# Editing a nanobody against an archaeal peroxiredoxin

The target is a thioredoxin-dependent peroxiredoxin from Archaea, and the binder is a 113-residue nanobody. Every structure here is computed, and every verdict on binding comes from those modelled interfaces, with nothing measured.

Target sequence: MLKEGDNVSFIDEIFPNLKGKWIILYFYPKDFTSGCTREAISFRDKYEKFKEMGVEIIGVSVDDAETHKKFKEKLNLPFNLYSDKSRTLVKKFGVENMGKARRSTFLINPERNIVSVWGRVNIDIHADEIIEKLKEVKKWE

Starting nanobody: EVQLVESGGGVVQPGGSLRLSCVASRISYRIAVMAWYRQTPGNQRDWLATILEDGEVKYADSVKGRFTVSRDNAKNTVYLQMNSLRPEDTALYYCRDVFNSYWGQGTLVTVSS

In silico complex, binder last:
């Protein structure tokens, strides 16, 4: 699994519209499952706060693009979902588990260094704990 | 070891078109997420476009609307169709495997009257 301090500059080739922004890159096992739905909703509910802090969110699973489109539309998600069908990104980040993505989150700064890694996620507090980490590392306020 | 080989470069007049190819040399290797770059002497390589596994393409503003990227997975090949070429498009063009950081040797495109 990639760790704090690792550089992932290649993601600018994939998400060029996000160049210069902080990125929450979160991995989850499968669209439309209860845990993954709760996690997406929790990010949705805090999205305006993240946007205010200069942070964009990308969700990653091995579901195909059509499934992601339906999931995003059903939940009214304001952020994009990346389809990693071949598991290339999942393997690159070291979060593959039994052919799917393990629930994990990487906070990535504008220089594309990984600032924080959550290899185990408590969905109930996760969005808030990321906000607190961002306040610490960005010297917010 | 994977080799990426670009081809299709040449000399073309302004307003003309060229189609570049990038093929991966190893049979067991499958292209996944691929990018096109170009480089002029004395400068860093400029990102032009990235093609995702599902065929979606992200373009740099400088080439959007003029360049089109496509893929043929059966031939392990990515293409760059360049239209409405300008003298400023003169460069050495490279393909790149984004996740594995492989680069091709480049193919030269010259746009001159």
């Amino acid at each position: 699994m990639l760790k704090e301090g690792d550089n992932v500059s290649f993601i600018d080739e994939i998400f060029p519209n996000l160049k210069g922004k902080w990125i929450i890159l979160y991995f989850y096992p499968k669209d439309f499952t209860s845990g993954c739905t709760r996690e997406a909703i929790s990010f949705r509910d805090k999205y305006e706060k993240f946007k205010e802090m200069g942070v964009e969110i990308i969700g990653v699973s091995v579901d195909d693009a059509e499934t992601h489109k339906k999931f995003k539309e059903k939940l009214n998600l304001p952020f994009n979902l990346y389809s990693d069908k071949s598991r290339t990104l999942v393997k690159k980040f070291g979060v593959e588990n039994m052919g799917k993505a393990r629930r994990s989150t990487f906070l990535i700064n504008p220089e594309r260094n990984i600032v924080s890694v959550w290899g185990r996620v408590n969905i109930d507090i996760h969005a808030d704990e990321i906000i607190e980490k961002l306040k610490e590392v960005k010297k917010w306020e | 070891e994977v080799q990426l080989v670009e081809s299709g470069g040449g000399v073309v007049q302004p307003g003309g078109s060229l189609r570049l190819s990038c093929v991966a040399s190893r049979i067991s290797y499958r292209i996944a997420v691929m990018a096109w770059y170009r480089q002029t002497p004395g400068n860093q390589r400029d990102w032009l476009a990235t093609i995702l596994e599902d065929g979606e393409v992200k373009y740099a503003d400088s080439v959007k609307g003029r360049f089109t990227v496509s893929r043929d997975n059966a031939k392990n090949t990515v293409y760059l169709q360049m239209n409405s070429l300008r003298p400023e498009d003169t460069a050495l063009y490279y393909c790149r495997d984004v996740f594995n950081s492989y680069w091709g040797q480049g193919t030269l495109v010259t746009v001159s009257s």

Numbering runs straight along each chain, with no antibody scheme applied.

The starting design sits across a helical stretch of the target that includes F10, E13, I14 and P16. The nanobody's Y37, T50 and R96 surround target E13, while its W47 and K58 rest on P16. CDR2 reaches the target's strand residue Y82 and the loop beyond it, and CDR3 lies against F10, I14 and a helix carrying T88, L89 and K92.

All edits are in the nanobody. Each mutant is built on the running best and compared with it, beginning with this design.

## Mutant 1: T50D, L52R, F99Y

In CDR2, T50 hydrogen-bonds to the backbone of target E13, and L52 lies against Y82. In CDR3, F99 contacts the target's F10, I14, T88 and L89, and its backbone bonds to K92.

The mutant ranks far worse, with no reliable placement on the target. An aspartate beside E13 could be repelled, and tyrosine brings a hydroxyl to a largely greasy patch, but the effects cannot be separated.

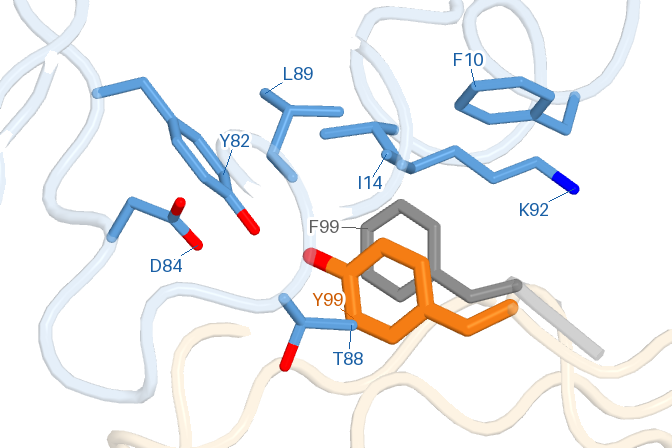
F99Y overlaid on the earlier pose near target F10, I14, T88 and L89, with the old side chain gray, the new one orange and target residues blue. Dashes in these pictures mark polar contacts in a single prediction; the text counts only contacts that most of the models share.

## Mutant 2: V33I, K58T

V33 in CDR1 only grazes the target's I14 and Y82, while K58 in CDR2 leans on P16.

These edits are expected to reduce affinity sharply, and the model finds no convincing pose. Threonine may be too short to cover P16, or isoleucine may crowd the interface.

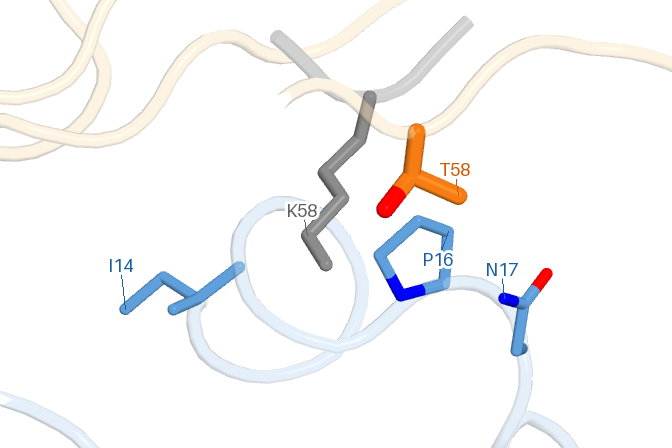
K58T beside target I14, P16 and N17.

## Mutant 3: T50I, L52P, R96H

T50 and CDR3's R96 both touch target E13, the arginine through a salt bridge. L52 rests on Y82.

Binding is predicted to be much weaker, and the docking becomes uncertain. Isoleucine lacks threonine's hydroxyl and histidine is mostly uncharged, so E13 probably loses polar partners. Proline could also distort CDR2.

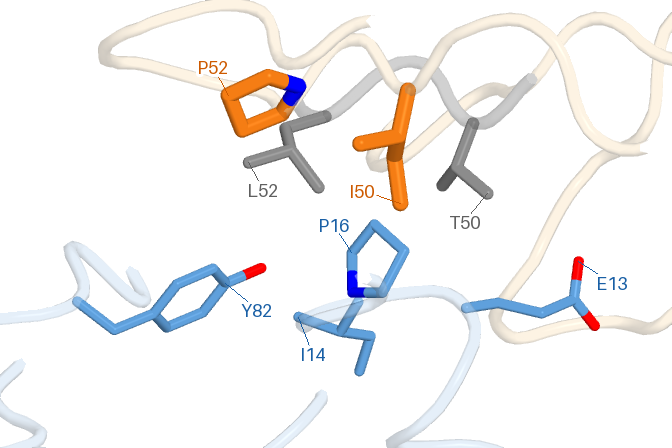
T50I and L52P with target E13, I14, P16 and Y82.

## Mutant 4: L52T, R96Y, V98P

L52 meets target Y82, R96 pairs with E13, and V98 in CDR3 sits against F10 and E13.

This is expected to be a far weaker binder, with no trustworthy complex to inspect. Tyrosine cannot replace arginine's charge, which is one plausible cause, and proline may reshape CDR3.

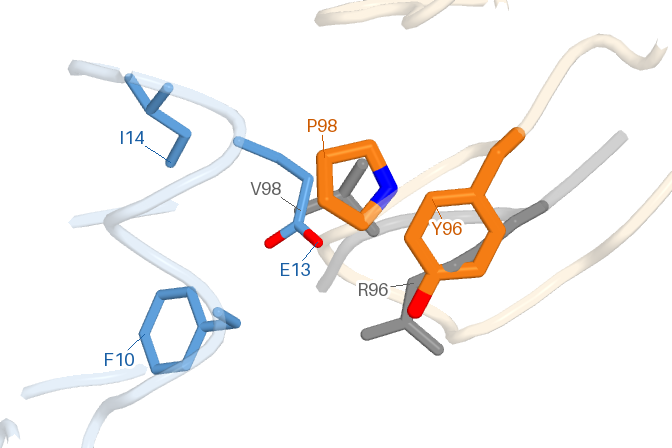
V98P and R96Y near target F10, E13 and I14.

## Mutant 5: L52F, R96L

L52's contact is with the ring of target Y82, and R96 supplies the positive charge opposite E13.

The pair ranks far worse and yields no dependable pose. Leucine offers nothing to a carboxylate, so the missing salt bridge is again a suspect, though the bulkier F52 may contribute.

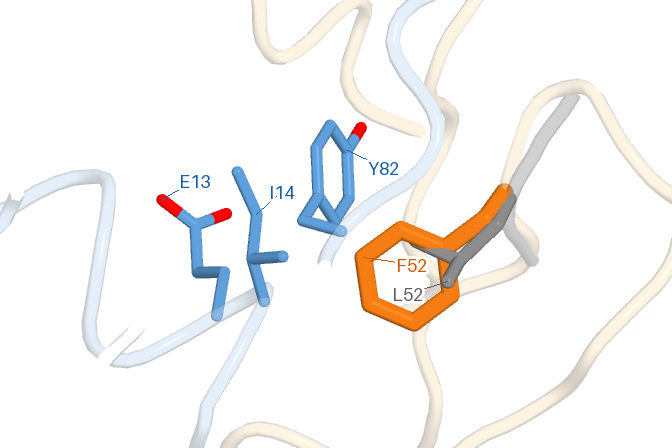
L52F overlaid on the earlier pose, with target E13, I14 and Y82.

## Mutant 6: K58F, F99L

K58 lies on target P16, and F99 covers the patch formed by F10, I14, T88 and L89.

The mutant is predicted to bind more weakly. F58 touches both P16 and N17, but L99 falls short of L89, although it keeps phenylalanine's other contacts. Nanobody T50 also stops packing against E13. Poorer coverage of the hydrophobic patch may matter here, but neither edit is tested alone.

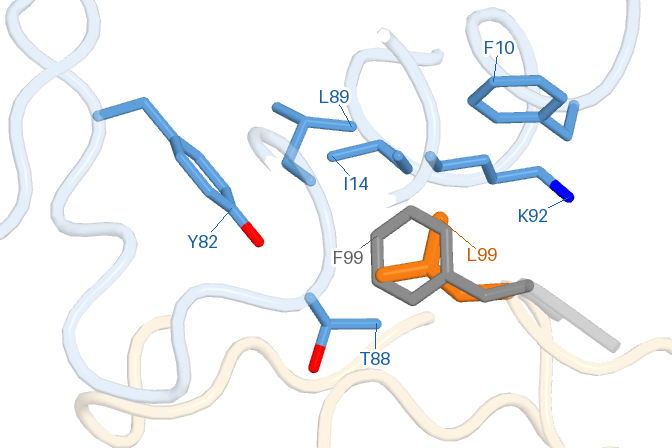
F99L among target F10, I14, T88, L89 and K92.

## Mutant 7: E53W, F99L

E53 in CDR2 hydrogen-bonds to target S86 while sitting near the like-charged D84. F99 occupies the patch around I14 and L89.

A large drop in affinity is expected, and no pose is credible. Since L99 still docks in mutant 6, suspicion leans toward tryptophan, which may be too bulky for the polar loop around S86.

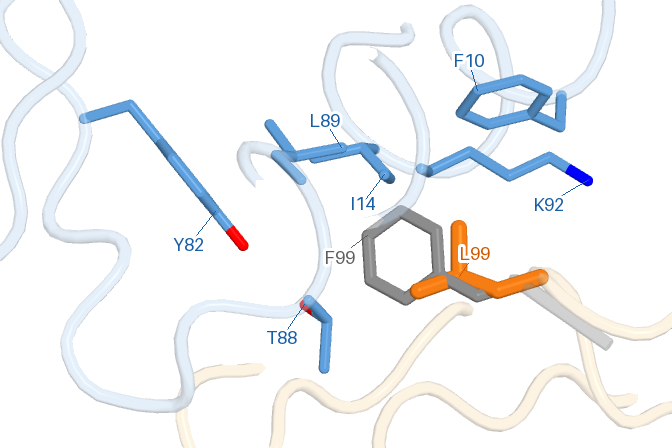
F99L shown with target F10, I14, Y82, T88 and L89.

## Mutant 8: T50N, E53H

Both old residues make hydrogen bonds, T50 to the backbone of target E13 and E53 to S86.

The result ranks far worse, and the model cannot settle on a binding mode. Both replacements can form hydrogen bonds, which suggests that length and geometry matter at one or both sites. Removing the negative charge near D84 brings no evident rescue.

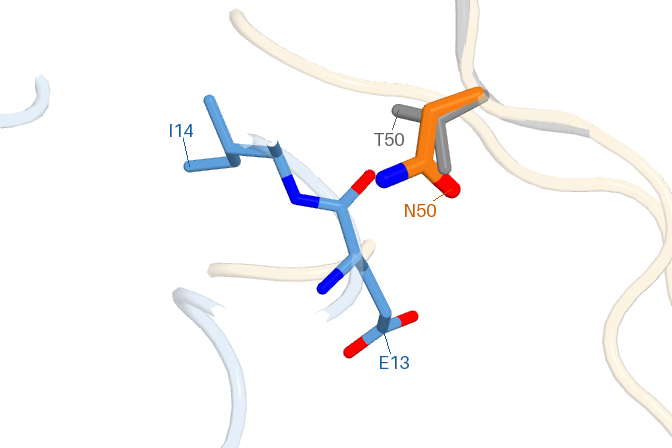
T50N overlaid on the earlier pose beside target E13 and I14.

## Mutant 9: K58V, F99R

K58 covers target P16, and F99 presses its ring against F10, I14, T88 and L89.

The prediction is for a much weaker binder without a well-defined pose. Arginine would put a charge on a hydrophobic surface, close to the target's positive K92. Valine, like threonine before it, may be too short at 58.

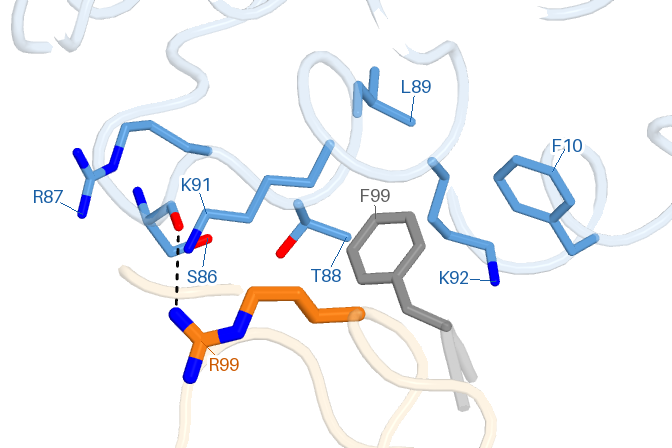
F99R with target F10, T88, L89, K91 and K92.

## Mutant 10: A32D, L52E, F99M

A32 in CDR1 just brushes target T88. L52 rests on Y82, and F99 sits by F10, I14, T88 and L89.

This combination ranks worse, and the nanobody docks in a different pose. D32 has no lasting contact, and E52 hydrogen-bonds to target N80. M99 lies against F15, N80, L81 and Y82, pairing backbone to backbone with S83. The added acids may suit the original site poorly, given the target's E13 and D84.

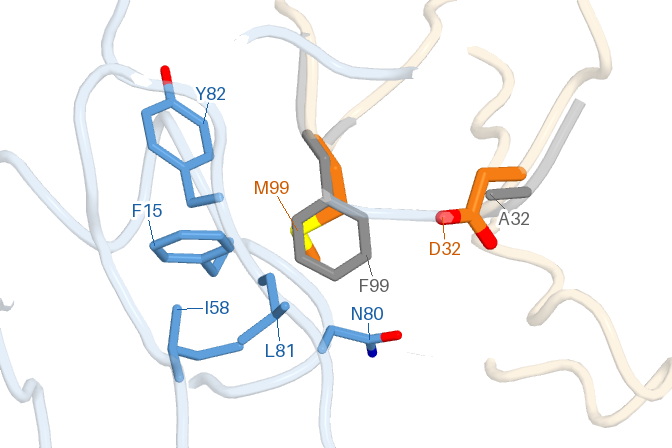
F99M and A32D, with the old binder overlaid on the new pose, near target F15, N80, L81 and Y82.

## Mutant 11: L52T, F99I

L52 packs against target Y82. F99 contacts F10, I14, T88 and L89, with a backbone hydrogen bond to K92.

The edits are expected to enhance affinity, and both carry forward into a new running best. T52 only skims Y82. I99 keeps the hydrophobic contacts and packs against K92 in place of the hydrogen bond. Elsewhere, the nanobody's A32 settles onto T88, V33 onto I14 and E53 onto K85. Smaller side chains may let the surfaces draw closer, though neither edit can take sole credit.

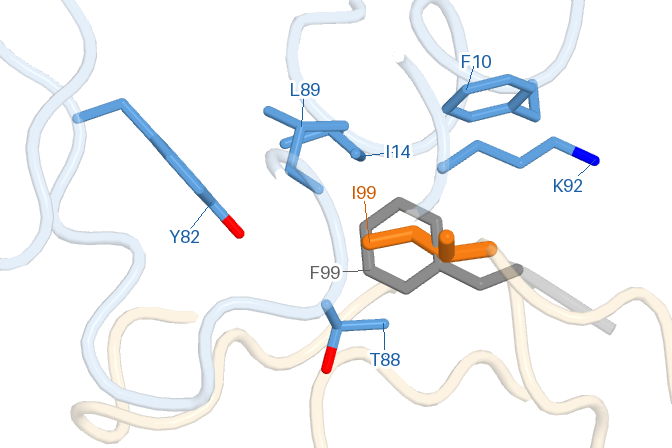
F99I among target F10, I14, T88, L89 and K92.

## Mutant 12: D54A, V57T, K58H

All three sit in CDR2. D54 touches target A65, V57 has no consistent contact, and K58 lies on P16.

The mutant is predicted to bind more tightly and becomes the running best, with all three edits. H58 stays on P16 and adds a hydrogen bond to the I14 backbone. A54 grazes A65 and S83, and T57 stays off the target. Nanobody T52 now packs on Y82, while E53 loses a bond to the K85 backbone. Histidine's mix of a flat ring and polar atoms may help, as may dropping an acid at 54.

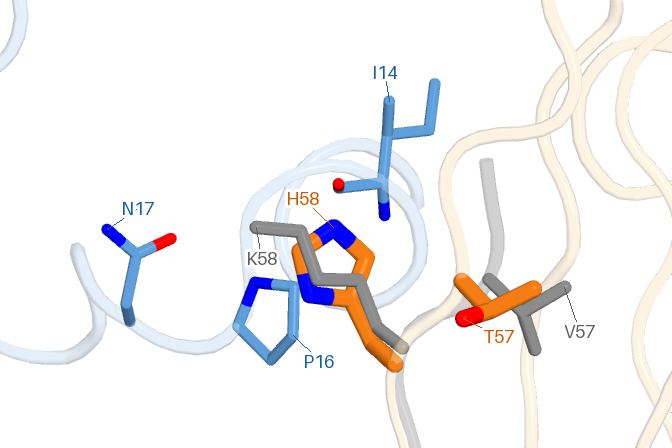
K58H and V57T, with target I14, P16 and N17.

## Mutant 13: S28G, M34A, T52H

S28 and M34 in CDR1 make no regular contact with the target. T52 sits against Y82.

This mutant ranks better, so it takes over as the running best with all three edits. H52 packs against the target's I14, F15 and Y82 and hydrogen-bonds to the I14 backbone. Nanobody Y37 and T50 lose their packing on E13, as does E53 on K85. H52's wider reach is the likeliest explanation, although G28 and A34, still out of contact, could act through loop shape.

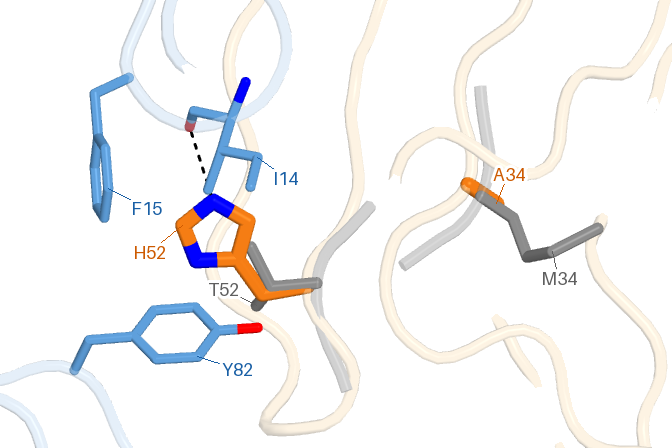
T52H and M34A, with target I14, F15 and Y82.

## Mutant 14: T50V, E53H, R96P

T50 bonds to the backbone of target E13, and R96 pairs with its side chain. E53 now bonds to both the backbone and side chain of S86.

Affinity is expected to fall steeply, and no reliable pose emerges. Valine keeps threonine's shape without its hydroxyl, proline removes the charge at 96, and histidine may not reach S86 properly. Any of these could be responsible.

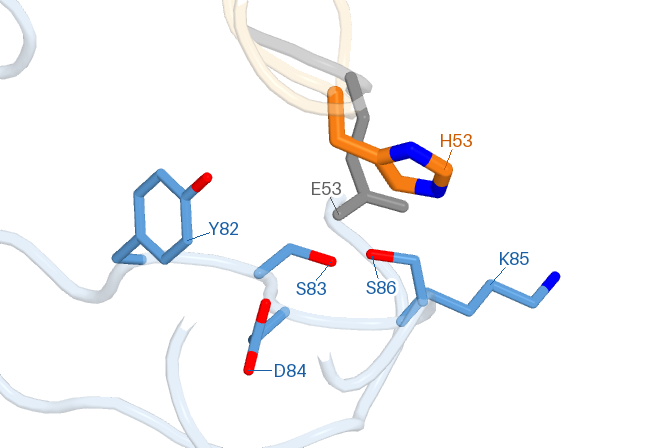
E53H overlaid on the earlier pose near target D84, K85 and S86.

## Mutant 15: R96M, V98P

R96 forms the salt bridge to target E13, and V98 touches F10, E13 and I14.

This is expected to be a weaker binder. M96 makes no steady contact, and P98 touches only E13. Nanobody V33 leaves I14, though Y37 regains packing on E13 and I99 gains a backbone bond to K92. The complex can evidently be modelled without the salt bridge, but losing it along with valine's hydrophobic contacts probably outweighs those gains.

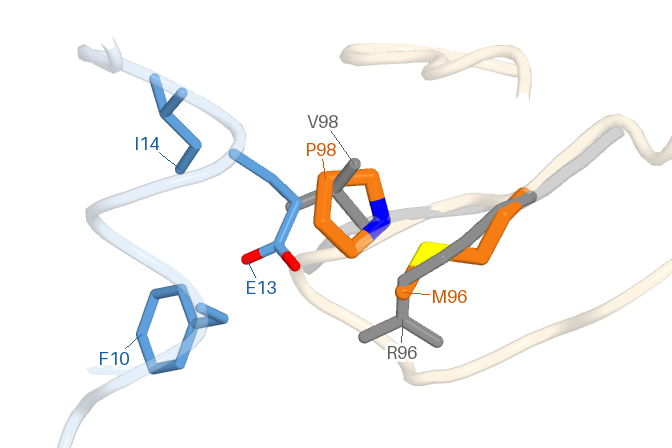
V98P and R96M beside target F10, E13 and I14.

## Mutant 16: V33P, I99T, N100T

V33 rests on target I14. I99 now contacts I14, T88, L89 and K92, and its CDR3 neighbor N100 grazes T88.

The mutant is predicted to bind far more weakly. P33 keeps I14, while T100 has no stable contact. T99 packs only on T88, with a backbone bond to K92. Nanobody R96 also loses packing on E13, and V98 on F10. Threonine is branched like isoleucine, but probably too small and polar for this patch.

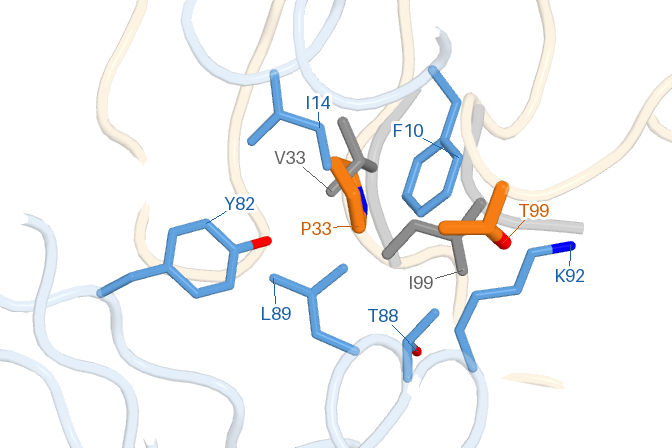
I99T and V33P, with target F10, I14, Y82, T88 and L89.

## Mutant 17: H52T, I99L

H52 spans the target's I14, F15 and Y82 and bonds to the I14 backbone. I99 lies against I14, T88, L89 and K92.

The mutant ranks far worse. T52 retains only Y82. L99 keeps isoleucine's contacts and adds F10 and a backbone bond to K92, while nanobody V98 loses F10. The lost histidine contacts are the clearest suspect. Yet T52 served in earlier running bests, so the contacts do not fully explain so large a fall, and leucine's shape may matter too.

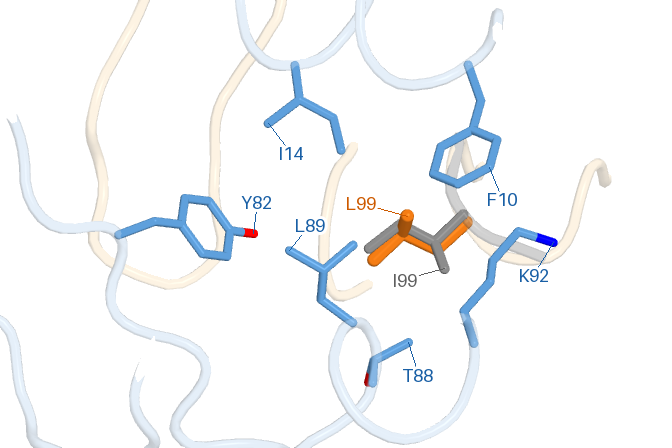
I99L among target F10, I14, T88, L89 and K92.

## Mutant 18: E53S, V98K, I99R

E53 holds target S86, while V98 and I99 together cover F10, I14 and L89.

A much weaker binder is expected, and its position on the target is unresolved. Two positive charges would face a hydrophobic surface near K92, and serine may be too short to reach S86.

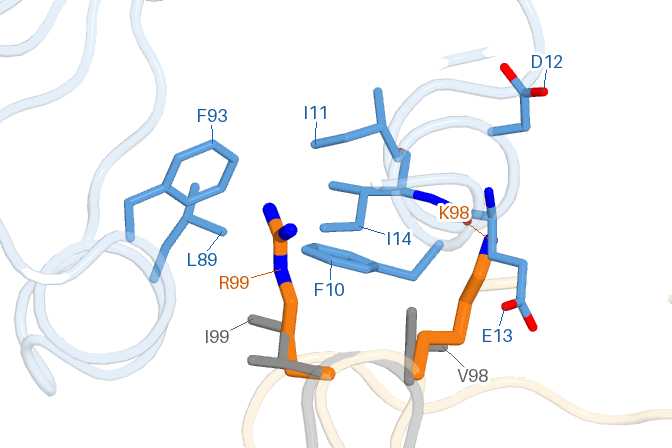
I99R and V98K overlaid on the earlier pose near target F10, E13, I14 and L89.

## The final design

The best design overall is mutant 13, which carries S28G, M34A, L52H, D54A, V57T, K58H and F99I. It ranks far better than the start, and its interface is predicted with confidence.

Final nanobody: EVQLVESGGGVVQPGGSLRLSCVASRIGYRIAVAAWYRQTPGNQRDWLATIHEAGETHYADSVKGRFTVSRDNAKNTVYLQMNSLRPEDTALYYCRDVINSYWGQGTLVTVSS

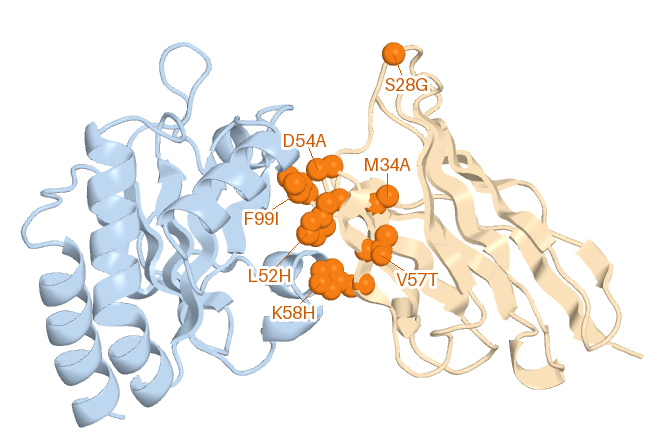
The whole final complex, with the target pale blue, the nanobody pale orange and side chains that differ from the start as orange spheres.

## What this target wants

The predictions favor polar partners around target E13: the nanobody's R96 for the salt bridge, Y37 for a hydrogen bond and T50 for the backbone. Every mutant that replaces R96 or T50 ranks worse, though always with other edits present.

On the target's F10, I14, T88 and L89, they favor compact hydrophobic side chains, with valine at nanobody 98 and isoleucine at 99, supported by A32 and V33. Histidine suits 52, where it packs between I14, F15 and Y82 and bonds to the backbone. Target P16 is covered by the rings of W47 and H58, and E53 is worth keeping for its bonds to S86 despite the nearby D84.

The models disfavor designs with charged or polar residues at 98 and 99, leucine at 99, proline at 96 or 98, or short branched side chains at 58. Because the edits come in groups, these are patterns across predictions, and each still needs its own test.